# Reading a Nanobody Interface: A Study Guide to One Acidic Helix

Target, a DUF4279 domain-containing protein from Cyanobacteriota (possibly one domain of it): MDKINEIYAYFRLSGVDLDPDEITAKVGIEPTETWKTGDLIIRPKGRRVTRKFSLWKVKSKLDPLGELDPTEVLDLHVESVFEQLEPGWESLVKICRDYDALICGVVYVYTDMPAICLTKENIKKISELNAGIDIDVYARIKE
Starting binder, a nanobody: EVQLVESGGGVVQPGGSLRLSCVASRILSEFSIMAWYRQTPGNQRDWLATIAGFGRQFYADSVKGRFTVSRDNAKNTVYLQMNSLRPEDTALYYCRDLQRGYWGQGTLVTVSS

Here is the predicted structure of the unmutated complex.
């Protein structure tokens, strides 16, 4: 099996005073991951740090597309995020005014560097959420 | 949790056409991502086509120009229109929900003279 690039996307809301349980209740959507300001993180080798802000996150769910052109894969992950957000869209649009909203893409490059593309339709939906776009690209994975 | 039911398979002559249907038990929307696969005897399932947001379509090289994927969200149904069929298109055809990872039971297409 040929190695392929790994791509996913997620929506996140963040804010120092954001309460993830309140967001879930208002939007009616279960998040993939949450944390609160001040939560303890134990890093490798036991180093302790705390979260600087609260987060409410919904990650894409999309099976690999086989030999599909990788230049369009990120956009499909964004659509997977939108599919999950759709039931609470109107509430989420209102809530996004009060917090830092982002659509995030994550790309791990194992083969050729993919093009990063978003369709006009998905850009319109991002704009409805008053969200920014943040794309992290990892072209080499350190040991 | 999601049920997918394919239909429309059958026996057809080379050069003929068939339209397959896949009815989903969940509500499909413009954000739904659905795909068609096929499996020939003794082989793994091969991806054929995907329909994604706002009617965007993706095809494997082997079926480009002959197969068309489409969707009717009001009927929770995805279609595969297959034209210019060849004997090598004989297979069990599956629908898949790429966001939930579910498969249908398959519908058999036989292309023979």
């Amino acid at each position: 099996m040929d190695k392929i690039n790994e791509i996913y996307a997620y929506f996140r809301l963040s804010g120092v005073d954001l309460d993830p349980d309140e967001i879930t209740a208002k939007v009616g959507i279960e998040p993939t991951e949450t944390w609160k300001t001040g939560d303890l993180i134990i890093r490798p080798k036991g180093r302790r740090v705390t979260r600087k802000f609260s987060l409410w996150k919904v990650k894409s769910k999309l099976d690999p597309l086989g030999e599909l052109d990788p230049t369009e894969v990120l956009d499909l992950h964004v659509e997977s995020v939108f599919e999950q957000l759709e039931p609470g869209w109107e509430s989420l649009v209102k809530i996004c005014r009060d917090y830092d909203a982002l659509i995030c893409g994550v790309v791990y490059v194992y083969t050729d560097m993919p093009a990063i593309c978003l369709t006009k339709e998905n850009i319109k939906k991002i704009s409805e959420l008053n969200a920014g776009i943040d794309i992290d690209v990892y072209a080499r994975i350190k040991e | 949790e999601v049920q997918l039911v394919e239909s429309g398979g059958g026996v057809v002559q080379p050069g003929g056409s068939l339209r397959l249907s896949c009815v989903a038990s969940r509500i499909l929307s413009e954000f739904s991502i659905m795909a068609w696969y096929r499996q020939t005897p003794g082989n793994q399932r091969d991806w054929l086509a995907t329909i994604a947001g706002f009617g965007r379509q993706f095809y494997a090289d082997s079926v480009k120009g002959r197969f068309t994927v489409s969707r009717d969200n009001a009927k929770n149904t995805v279609y595969l229109q297959m034209n210019s069929l060849r004997p090598e298109d004989t297979a069990l055809y599956y629908c898949r929900d790429l966001q939930r990872g579910y498969w249908g039971q398959g519908t058999l297409v036989t292309v023979s003279s």

Nothing in this guide has been made in a laboratory or assayed; the structures and the binding effects alike are computed predictions.

The site centers on a target helix rich in acid: Glu72, Asp75, Glu79, Glu83 and Glu86, with Leu76 and Phe82 among them. Beside it lie loop residues Lys61, Leu62, Asp63, Glu67 and Leu68, while Glu121 and Lys125 sit on another helix. In the starting model, the binder's Arg26 and Arg100 pair with Glu83, Arg56 with Glu72 and Asp75, and Arg96 with Asp63. Phe31, Ile33, Phe54 and Phe58 supply hydrophobic contact.

Numbering is sequential along each chain, not an antibody scheme. Each variant is built on, and compared with, the incumbent: the best design up to that point.

## Variant 1: p.Glu30Ile/p.Gln99Asn

Q: In the starting nanobody, Glu30 (CDR1) has no steady target contact, while Gln99 (CDR3) rests against the target's Ser80 and Glu83. Is the p.Glu30Ile/p.Gln99Asn variant a weaker or stronger partner for the target?

A: Stronger, it appears, and by a large predicted margin. Asn99 still meets Glu83, Ile30 touches nothing steadily, and some contacts by Arg96 and Leu98 disappear, so the contacts don't explain the gain. One inference is that losing Glu30's negative charge suits an acidic surface. The mutations are not separated here. Both carry forward in the new incumbent.

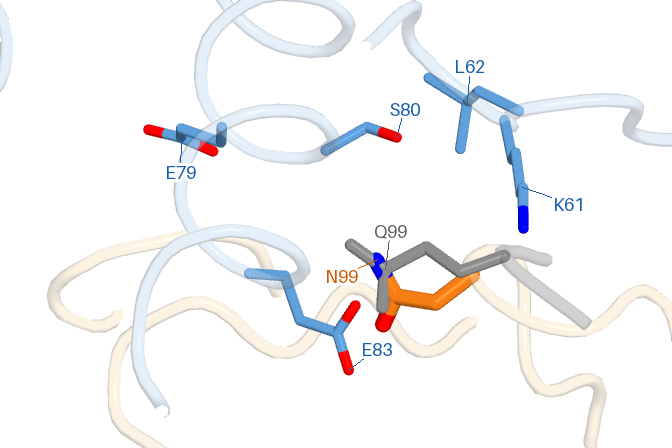
Close-up of p.Gln99Asn, with the old side chain gray, the new one orange and the target's Lys61, Leu62, Glu79, Ser80 and Glu83 blue. Only one of the repeated predictions is pictured each time, with dashes for its possible hydrogen bonds; the description keeps to bonds found in a majority of the models.

## Variant 2: p.Phe54Tyr/p.Phe58Tyr

Q: Both mutations fall in CDR2. Phe54 packs against the target's Glu121, and Phe58 against its Leu76. What does p.Phe54Tyr/p.Phe58Tyr do to the strength of the complex?

A: Weakens it greatly, according to the prediction. The model no longer places the binder reliably, so there are no new contacts to read. Tyrosine keeps the aromatic ring but adds a polar hydroxyl, which may sit poorly beside a hydrophobic residue such as Leu76. Which mutation does the harm is unknown. The incumbent stays.

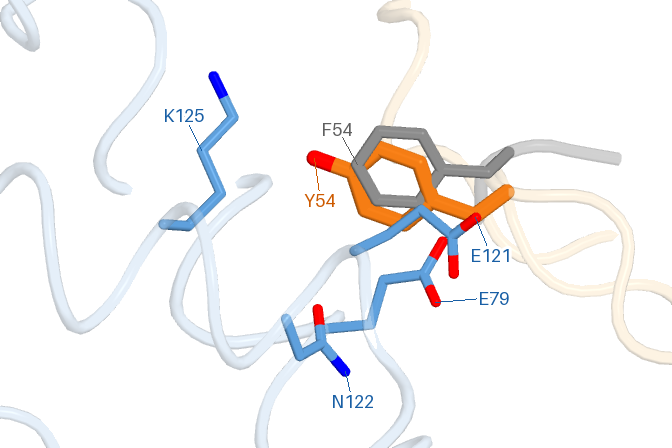
Close-up of p.Phe54Tyr with the target's Glu79, Glu121, Asn122 and Lys125.

## Variant 3: p.Leu98Glu/p.Gly101Lys

Q: Both positions are in CDR3. Leu98 packs against the target's Pro64, and Gly101 makes no steady contact. Does p.Leu98Glu/p.Gly101Lys cost us anything in binding to the target?

A: No predicted cost; binding roughly holds. Glu98 only grazes Leu62, but the Lys101 side chain hydrogen-bonds to the backbone of the target's Lys61. Elsewhere Ser32 gains a hydrogen bond to Glu83 and Ile33 reaches Glu79 and Ser80, while Asn99 lets go of Glu83. Gains and losses may simply offset. With no clear advantage, the pair is not adopted.

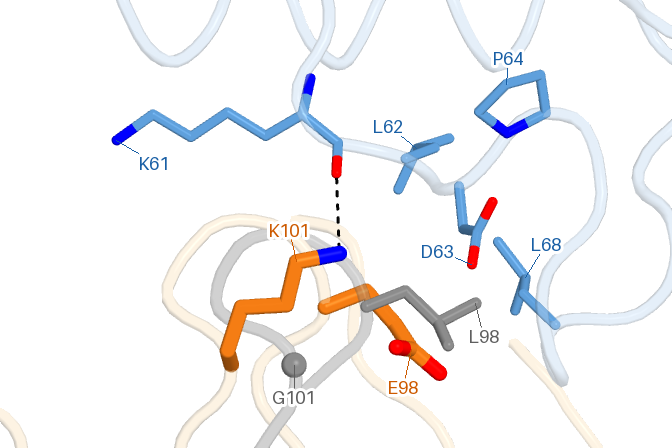
Close-up of p.Leu98Glu and p.Gly101Lys with the target's Lys61, Leu62, Asp63, Pro64 and Leu68.

## Variant 4: p.Leu98Glu/p.Arg100Phe/p.Gly101Lys

Q: The same two mutations return to the same incumbent, joined by a third in CDR3, where Arg100 forms a salt bridge with the target's Glu83. Could you give me your best estimate of whether p.Leu98Glu/p.Arg100Phe/p.Gly101Lys strengthens, weakens or preserves binding to the target?

A: Strengthens, by this computed estimate. Phe100 now packs on Glu83 and Gln84, and Lys101 adds a salt bridge with Asp63 to its hydrogen bond with the Lys61 backbone. Since the pair alone roughly broke even, p.Arg100Phe appears to tip the balance in this setting. Perhaps its broad hydrophobic surface repays the lost salt bridge. All three mutations join the incumbent.

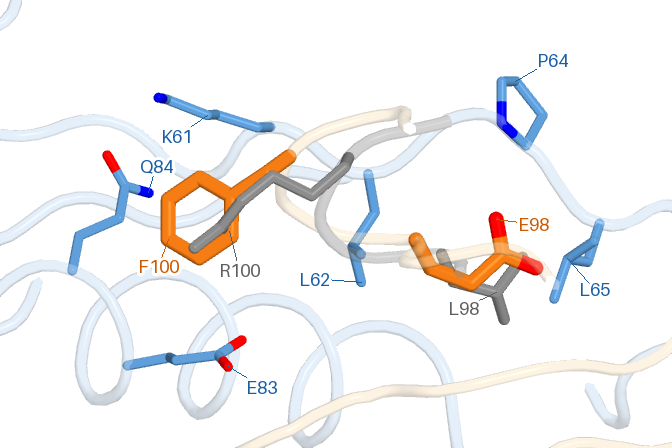
Close-up of p.Leu98Glu and p.Arg100Phe with the target's Lys61, Leu62, Pro64, Leu65, Glu83 and Gln84.

## Variant 5: p.Ile30Phe/p.Phe54His

Q: Ile30 (CDR1) just brushes the target's Lys125. Phe54 (CDR2) packs on Glu121 and Lys125. Would the p.Ile30Phe/p.Phe54His variant bind the target less well than the incumbent?

A: Yes, less well, the model predicts. His54 gains a hydrogen bond to Glu79 and keeps Glu121, but gives up Lys125; Phe30 merely grazes Glu79. Histidine's smaller, more polar ring may offer less hydrophobic contact than the new hydrogen bond can repay, though Phe30 could share the blame. Neither mutation is kept.

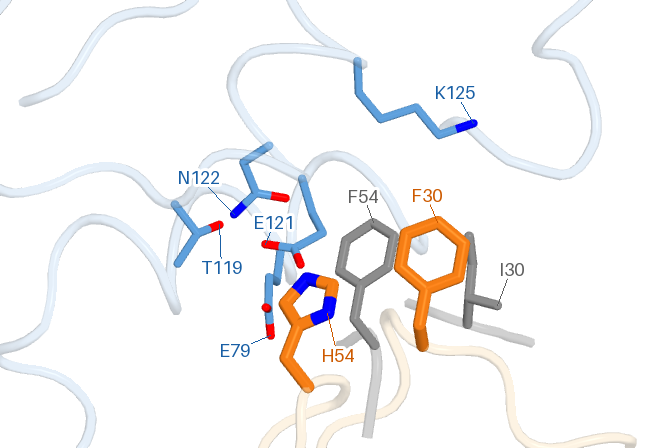
Close-up of p.Phe54His and p.Ile30Phe with the target's Glu79, Thr119, Glu121, Asn122 and Lys125.

## Variant 6: p.Phe58Leu/p.Asn99Leu

Q: Phe58 (CDR2) packs on the target's Leu68, Glu72 and Leu76. Asn99 (CDR3) hydrogen-bonds to Ser80, including its backbone, and to Glu83. Any binding penalty from p.Phe58Leu/p.Asn99Leu?

A: Yes, a predicted penalty. Leu58 keeps all three of its predecessor's contacts. Leu99 packs on Lys61, Glu83 and Gln84 but loses the hydrogen bonds, and Phe100 loses its packing on Glu83 and Gln84. Leucine's side chain cannot hydrogen-bond, which makes position 99 the likelier culprit, though the pair doesn't prove it. The incumbent is unchanged.

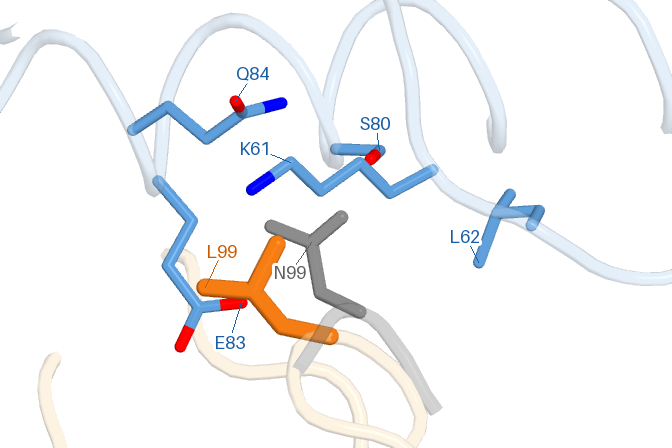
Close-up of p.Asn99Leu with the target's Lys61, Leu62, Ser80, Glu83 and Gln84.

## Variant 7: p.Ala52Leu/p.Arg56Met/p.Phe100Met

Q: In CDR2, Ala52 grazes the target's Leu76 and Glu79, and Arg56 forms salt bridges with Glu72, Asp75 and Glu79. In CDR3, Phe100 packs on Glu83 and Gln84. Is the p.Ala52Leu/p.Arg56Met/p.Phe100Met variant a weaker or stronger partner for the target?

A: Much weaker, it appears from the prediction. No trustworthy placement emerges, so its contacts can't be described. Methionine has no charge with which to replace Arg56's salt bridges, a plausible reason, but three mutations are tangled together. None is carried forward.

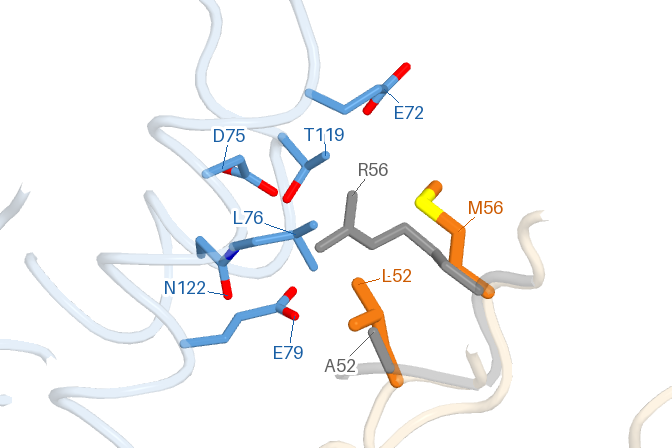
Close-up of p.Arg56Met and p.Ala52Leu, the variant laid onto the earlier design's pose, with the target's Glu72, Asp75, Leu76, Glu79, Thr119 and Asn122.

## Variant 8: p.Phe31Asn/p.Arg56Tyr/p.Asn99Thr

Q: Phe31 (CDR1) packs on the target's Phe82, Glu83, Glu86 and Lys125. Arg56 still holds its three acids, and Asn99 its hydrogen bonds to Ser80 and Glu83. What does p.Phe31Asn/p.Arg56Tyr/p.Asn99Thr do to the strength of the complex?

A: Weakens it severely, as modelled. The binder's position becomes uncertain, leaving no contacts to compare. Asn31 is small and polar, probably a poor stand-in for an aromatic ring beside Phe82. The other two mutations may matter as much. The incumbent stands.

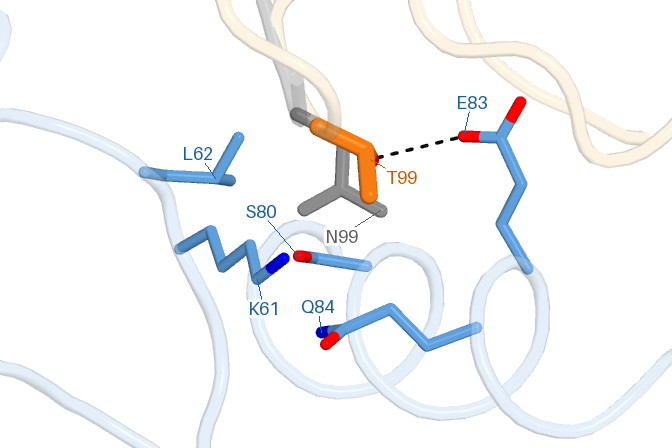
Close-up of p.Asn99Thr with the target's Lys61, Leu62, Ser80, Glu83 and Gln84.

## Variant 9: p.Gly55Asn/p.Phe58Leu

Q: Both mutations are in CDR2. Gly55 has no steady contact, and Phe58 packs on the target's Leu68, Glu72 and Leu76. Does p.Gly55Asn/p.Phe58Leu cost us anything in binding to the target?

A: No, it gains binding, by prediction. Leu58 again keeps the same three contacts, and Asn55 touches nothing steadily. Ile33 regains Leu76, while Arg56 drops Asp75 but keeps Glu72 and Glu79. These small shifts don't clearly explain the gain, and the mutations can't be credited separately. Both enter the incumbent.

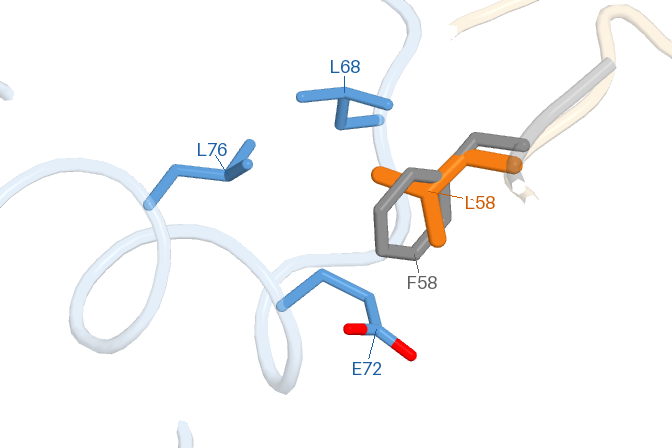
Close-up of p.Phe58Leu with the target's Leu68, Glu72 and Leu76.

## Variant 10: p.Phe54Ile/p.Arg56Ile/p.Arg96Ile

Q: Phe54 packs on the target's Glu121 and Lys125, Arg56 pairs with Glu72 and Glu79, and Arg96 (CDR3) pairs with Asp63. Could you give me your best estimate of whether p.Phe54Ile/p.Arg56Ile/p.Arg96Ile strengthens, weakens or preserves binding to the target?

A: Weakens, by this computed estimate, and drastically. The model can't settle on a pose. Two positive charges that faced acids are gone, which is probably costly, though the share owed to each mutation is unknown. The incumbent remains.

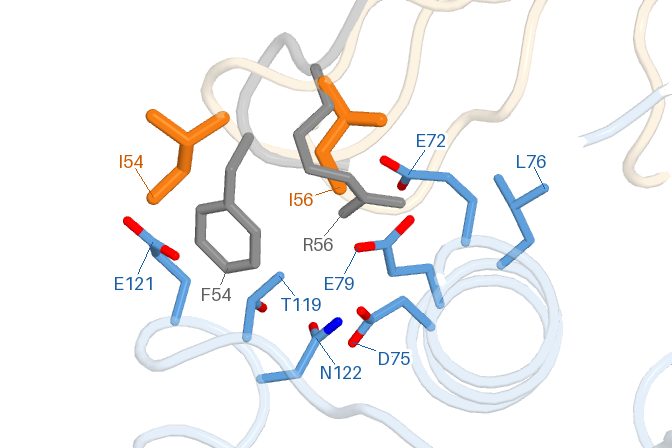
Close-up of p.Arg56Ile and p.Phe54Ile, the variant laid onto the earlier design's pose, with the target's Glu72, Asp75, Leu76, Glu79, Thr119, Glu121 and Asn122.

## Variant 11: p.Phe31His/p.Arg56Lys

Q: Phe31 packs on the target's Phe82, Glu83, Glu86 and Lys125, and Arg56 pairs with Glu72 and Glu79. Would the p.Phe31His/p.Arg56Lys variant bind the target less well than the incumbent?

A: Yes, far less well, the computation suggests. Again the pose is too uncertain to show new contacts. Lys56 keeps the positive charge, so charge loss there is no explanation. Histidine's more polar ring may suit Phe82 poorly, but the pair leaves this open. Neither mutation is adopted.

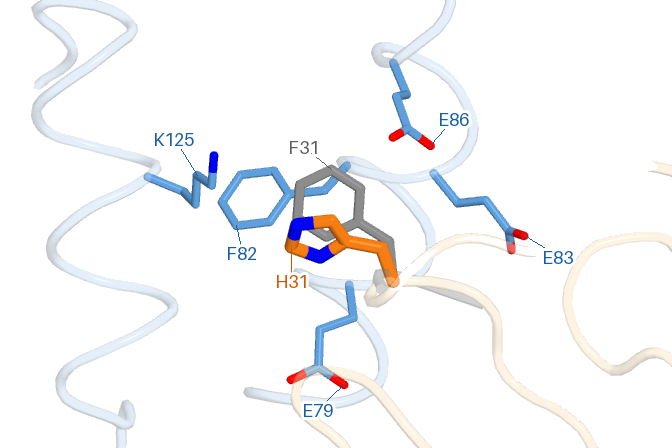
Close-up of p.Phe31His, the variant laid onto the earlier design's pose, with the target's Glu79, Phe82, Glu83, Glu86 and Lys125.

## Variant 12: p.Ser32Asp/p.Asn99Leu/p.Phe100Arg

Q: All three residues meet the target's Glu83: Ser32 (CDR1) by a hydrogen bond, Phe100 by packing, and Asn99 by a hydrogen bond alongside those to Ser80. Any binding penalty from p.Ser32Asp/p.Asn99Leu/p.Phe100Arg?

A: Yes, a heavy predicted one. No dependable arrangement survives. Asp32 would bring a negative charge toward Glu83, and like charges repel; that is a reasonable suspicion, not an isolated cause. The incumbent holds its place.

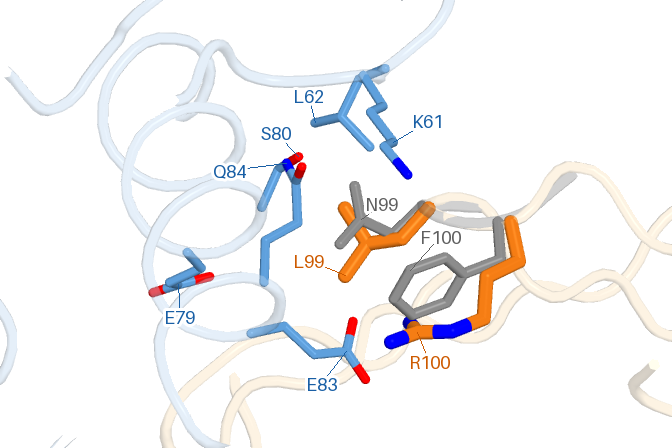
Close-up of p.Asn99Leu and p.Phe100Arg, the variant laid onto the earlier design's pose, with the target's Lys61, Leu62, Glu79, Ser80, Glu83 and Gln84.

## Variant 13: p.Ser29His/p.Ala52Lys

Q: Ser29 (CDR1) hydrogen-bonds to the target's Glu86, and Ala52 (CDR2) lightly touches Leu76 and Glu79. Is the p.Ser29His/p.Ala52Lys variant a weaker or stronger partner for the target?

A: Weaker, it appears, with a large predicted loss. The model offers no secure pose. A lysine near Glu79 might look attractive on charge alone, but both new side chains are much bulkier than the old, and crowding is a possible cause. Neither mutation is retained.

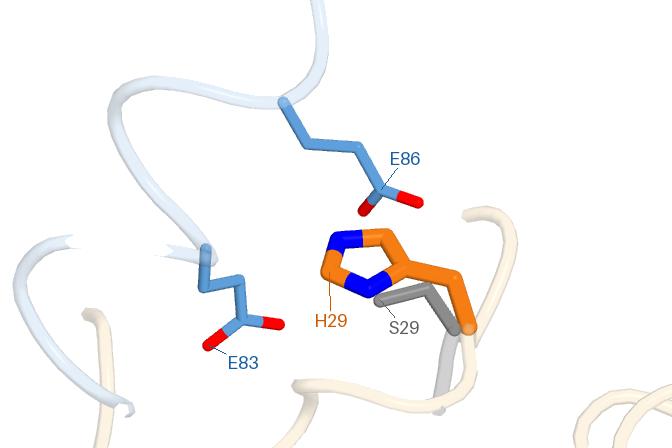
Close-up of p.Ser29His, the variant laid onto the earlier design's pose, with the target's Glu83 and Glu86.

## Variant 14: p.Phe31Trp/p.Ser32Tyr/p.Gly53Ser

Q: Phe31 packs around the target's Phe82, Ser32 hydrogen-bonds to Glu83, and the backbone of Gly53 (CDR2) hydrogen-bonds to Glu79. What does p.Phe31Trp/p.Ser32Tyr/p.Gly53Ser do to the strength of the complex?

A: Weakens it markedly, in the model's view. The binding arrangement can't be assigned with confidence. Trp31 preserves aromaticity, so that property alone is evidently not enough; all three replacements are larger, and added bulk may be the problem. The incumbent continues.

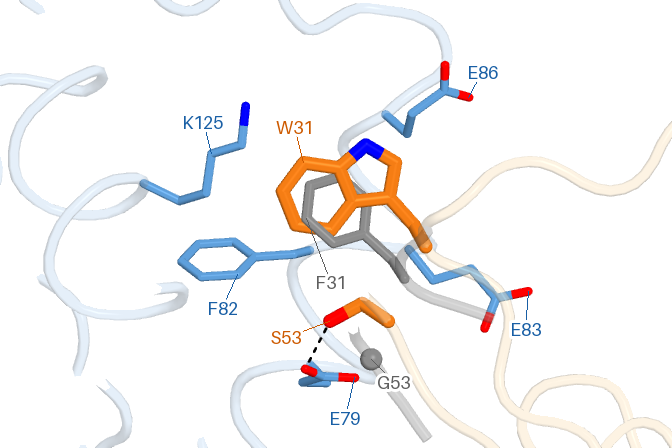
Close-up of p.Phe31Trp and p.Gly53Ser with the target's Glu79, Phe82, Glu83, Glu86 and Lys125.

## Variant 15: p.Phe54Lys/p.Arg96Tyr

Q: Phe54 packs on the target's Glu121 and Lys125, and Arg96 forms a salt bridge with Asp63. Does p.Phe54Lys/p.Arg96Tyr cost us anything in binding to the target?

A: Yes, much of the predicted binding is lost. With no reliable pose, the new contacts stay unknown. Tyr96 is neutral and can't maintain the salt bridge with Asp63, a likely contributor, though Lys54 may matter too. Neither is carried forward.

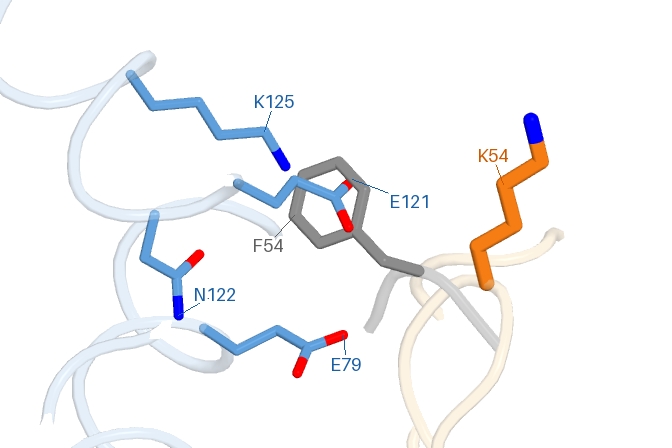
Close-up of p.Phe54Lys with the target's Glu79, Glu121, Asn122 and Lys125.

## Variant 16: p.Leu58Arg/p.Asn99Tyr

Q: Leu58 packs on the target's Leu68, Glu72 and Leu76, and Asn99 hydrogen-bonds to Ser80 and Glu83. Could you give me your best estimate of whether p.Leu58Arg/p.Asn99Tyr strengthens, weakens or preserves binding to the target?

A: Weakens, by this computed estimate, and strongly. The pose dissolves into uncertainty. Arg58 has Glu72 nearby, but a charged side chain is probably a poor match for Leu68 and Leu76. Tyr99's contribution can't be separated. The incumbent is kept.

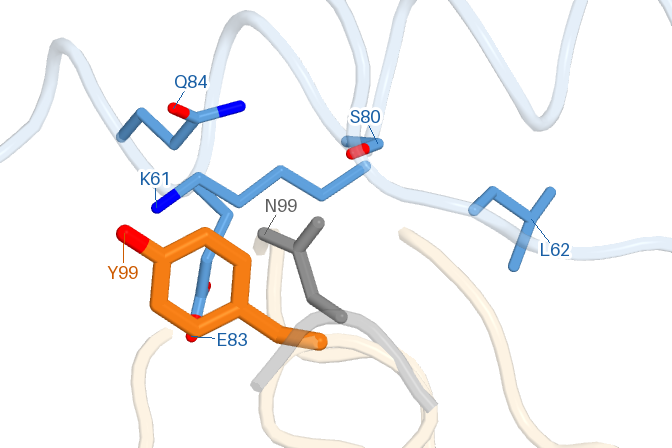
Close-up of p.Asn99Tyr with the target's Lys61, Leu62, Ser80, Glu83 and Gln84.

## Variant 17: p.Ser32Asp/p.Ile33Thr

Q: These CDR1 neighbors do different jobs: Ser32 hydrogen-bonds to the target's Glu83, and Ile33 packs on Leu62, Leu76, Glu79 and Ser80. Would the p.Ser32Asp/p.Ile33Thr variant bind the target less well than the incumbent?

A: Yes, much less well, by prediction. No firm pose remains to examine. Thr33 is smaller and more polar than isoleucine, so it probably fills the space beside the two leucines less well; Asp32 may add to the harm. The incumbent is not replaced.

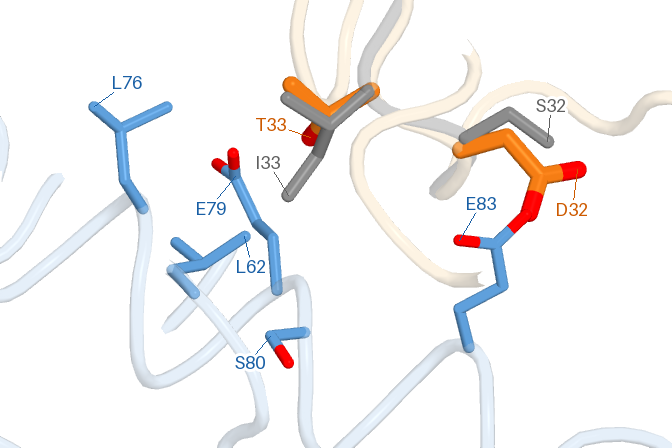
Close-up of p.Ile33Thr and p.Ser32Asp, the variant laid onto the earlier design's pose, with the target's Leu62, Leu76, Glu79, Ser80 and Glu83.

## The final design

The best design overall is the incumbent set by variant 9. It is predicted to bind far better than the start, and its modelled interface is confident.

Final binder: EVQLVESGGGVVQPGGSLRLSCVASRILSIFSIMAWYRQTPGNQRDWLATIAGFNRQLYADSVKGRFTVSRDNAKNTVYLQMNSLRPEDTALYYCRDENFKYWGQGTLVTVSS

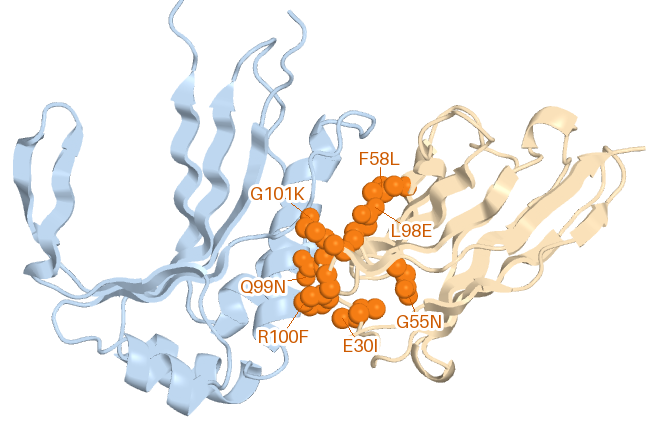
The whole final complex, with the target pale blue, the binder pale orange and the side chains that differ from the start shown as orange spheres.

## What this target wants from a binder

The predictions favor positive charge where the target is acidic: Arg56 facing Glu72 and Glu79, and Arg96 facing Asp63. Every replacement tried at either position falls in a failing variant. Even lysine at 56 does, so charge may not be the whole requirement, though other mutations always accompany these. Lys101 also reaches Asp63 and the Lys61 backbone.

Between the charges, the predictions favor hydrophobic side chains: Phe31 by Phe82, Ile33 by Leu62 and Leu76, Phe54 by Glu121 and Lys125, and Leu58 by Leu68 and Leu76. Phe100 has the clearest support, because adding it turns a neutral pair into a gain. More polar replacements at these positions all appear in losing variants, but so does tryptophan at 31.

Position 99 favors asparagine, which hydrogen-bonds to Ser80 and Glu83; leucine, threonine and tyrosine all appear in losing combinations. Small residues look safest at 29, 32, 52 and 53, where every larger substitute tried belongs to a failing variant.

What to avoid, then, is neutralizing the arginines, putting polar groups against the leucines, crowding the small positions, and bringing negative charge toward Glu83. Acid is not forbidden everywhere: Glu98, near Lys61 and Leu62, is tolerated. Because most mutations were tested in groups, these are leanings to test one at a time, not settled rules.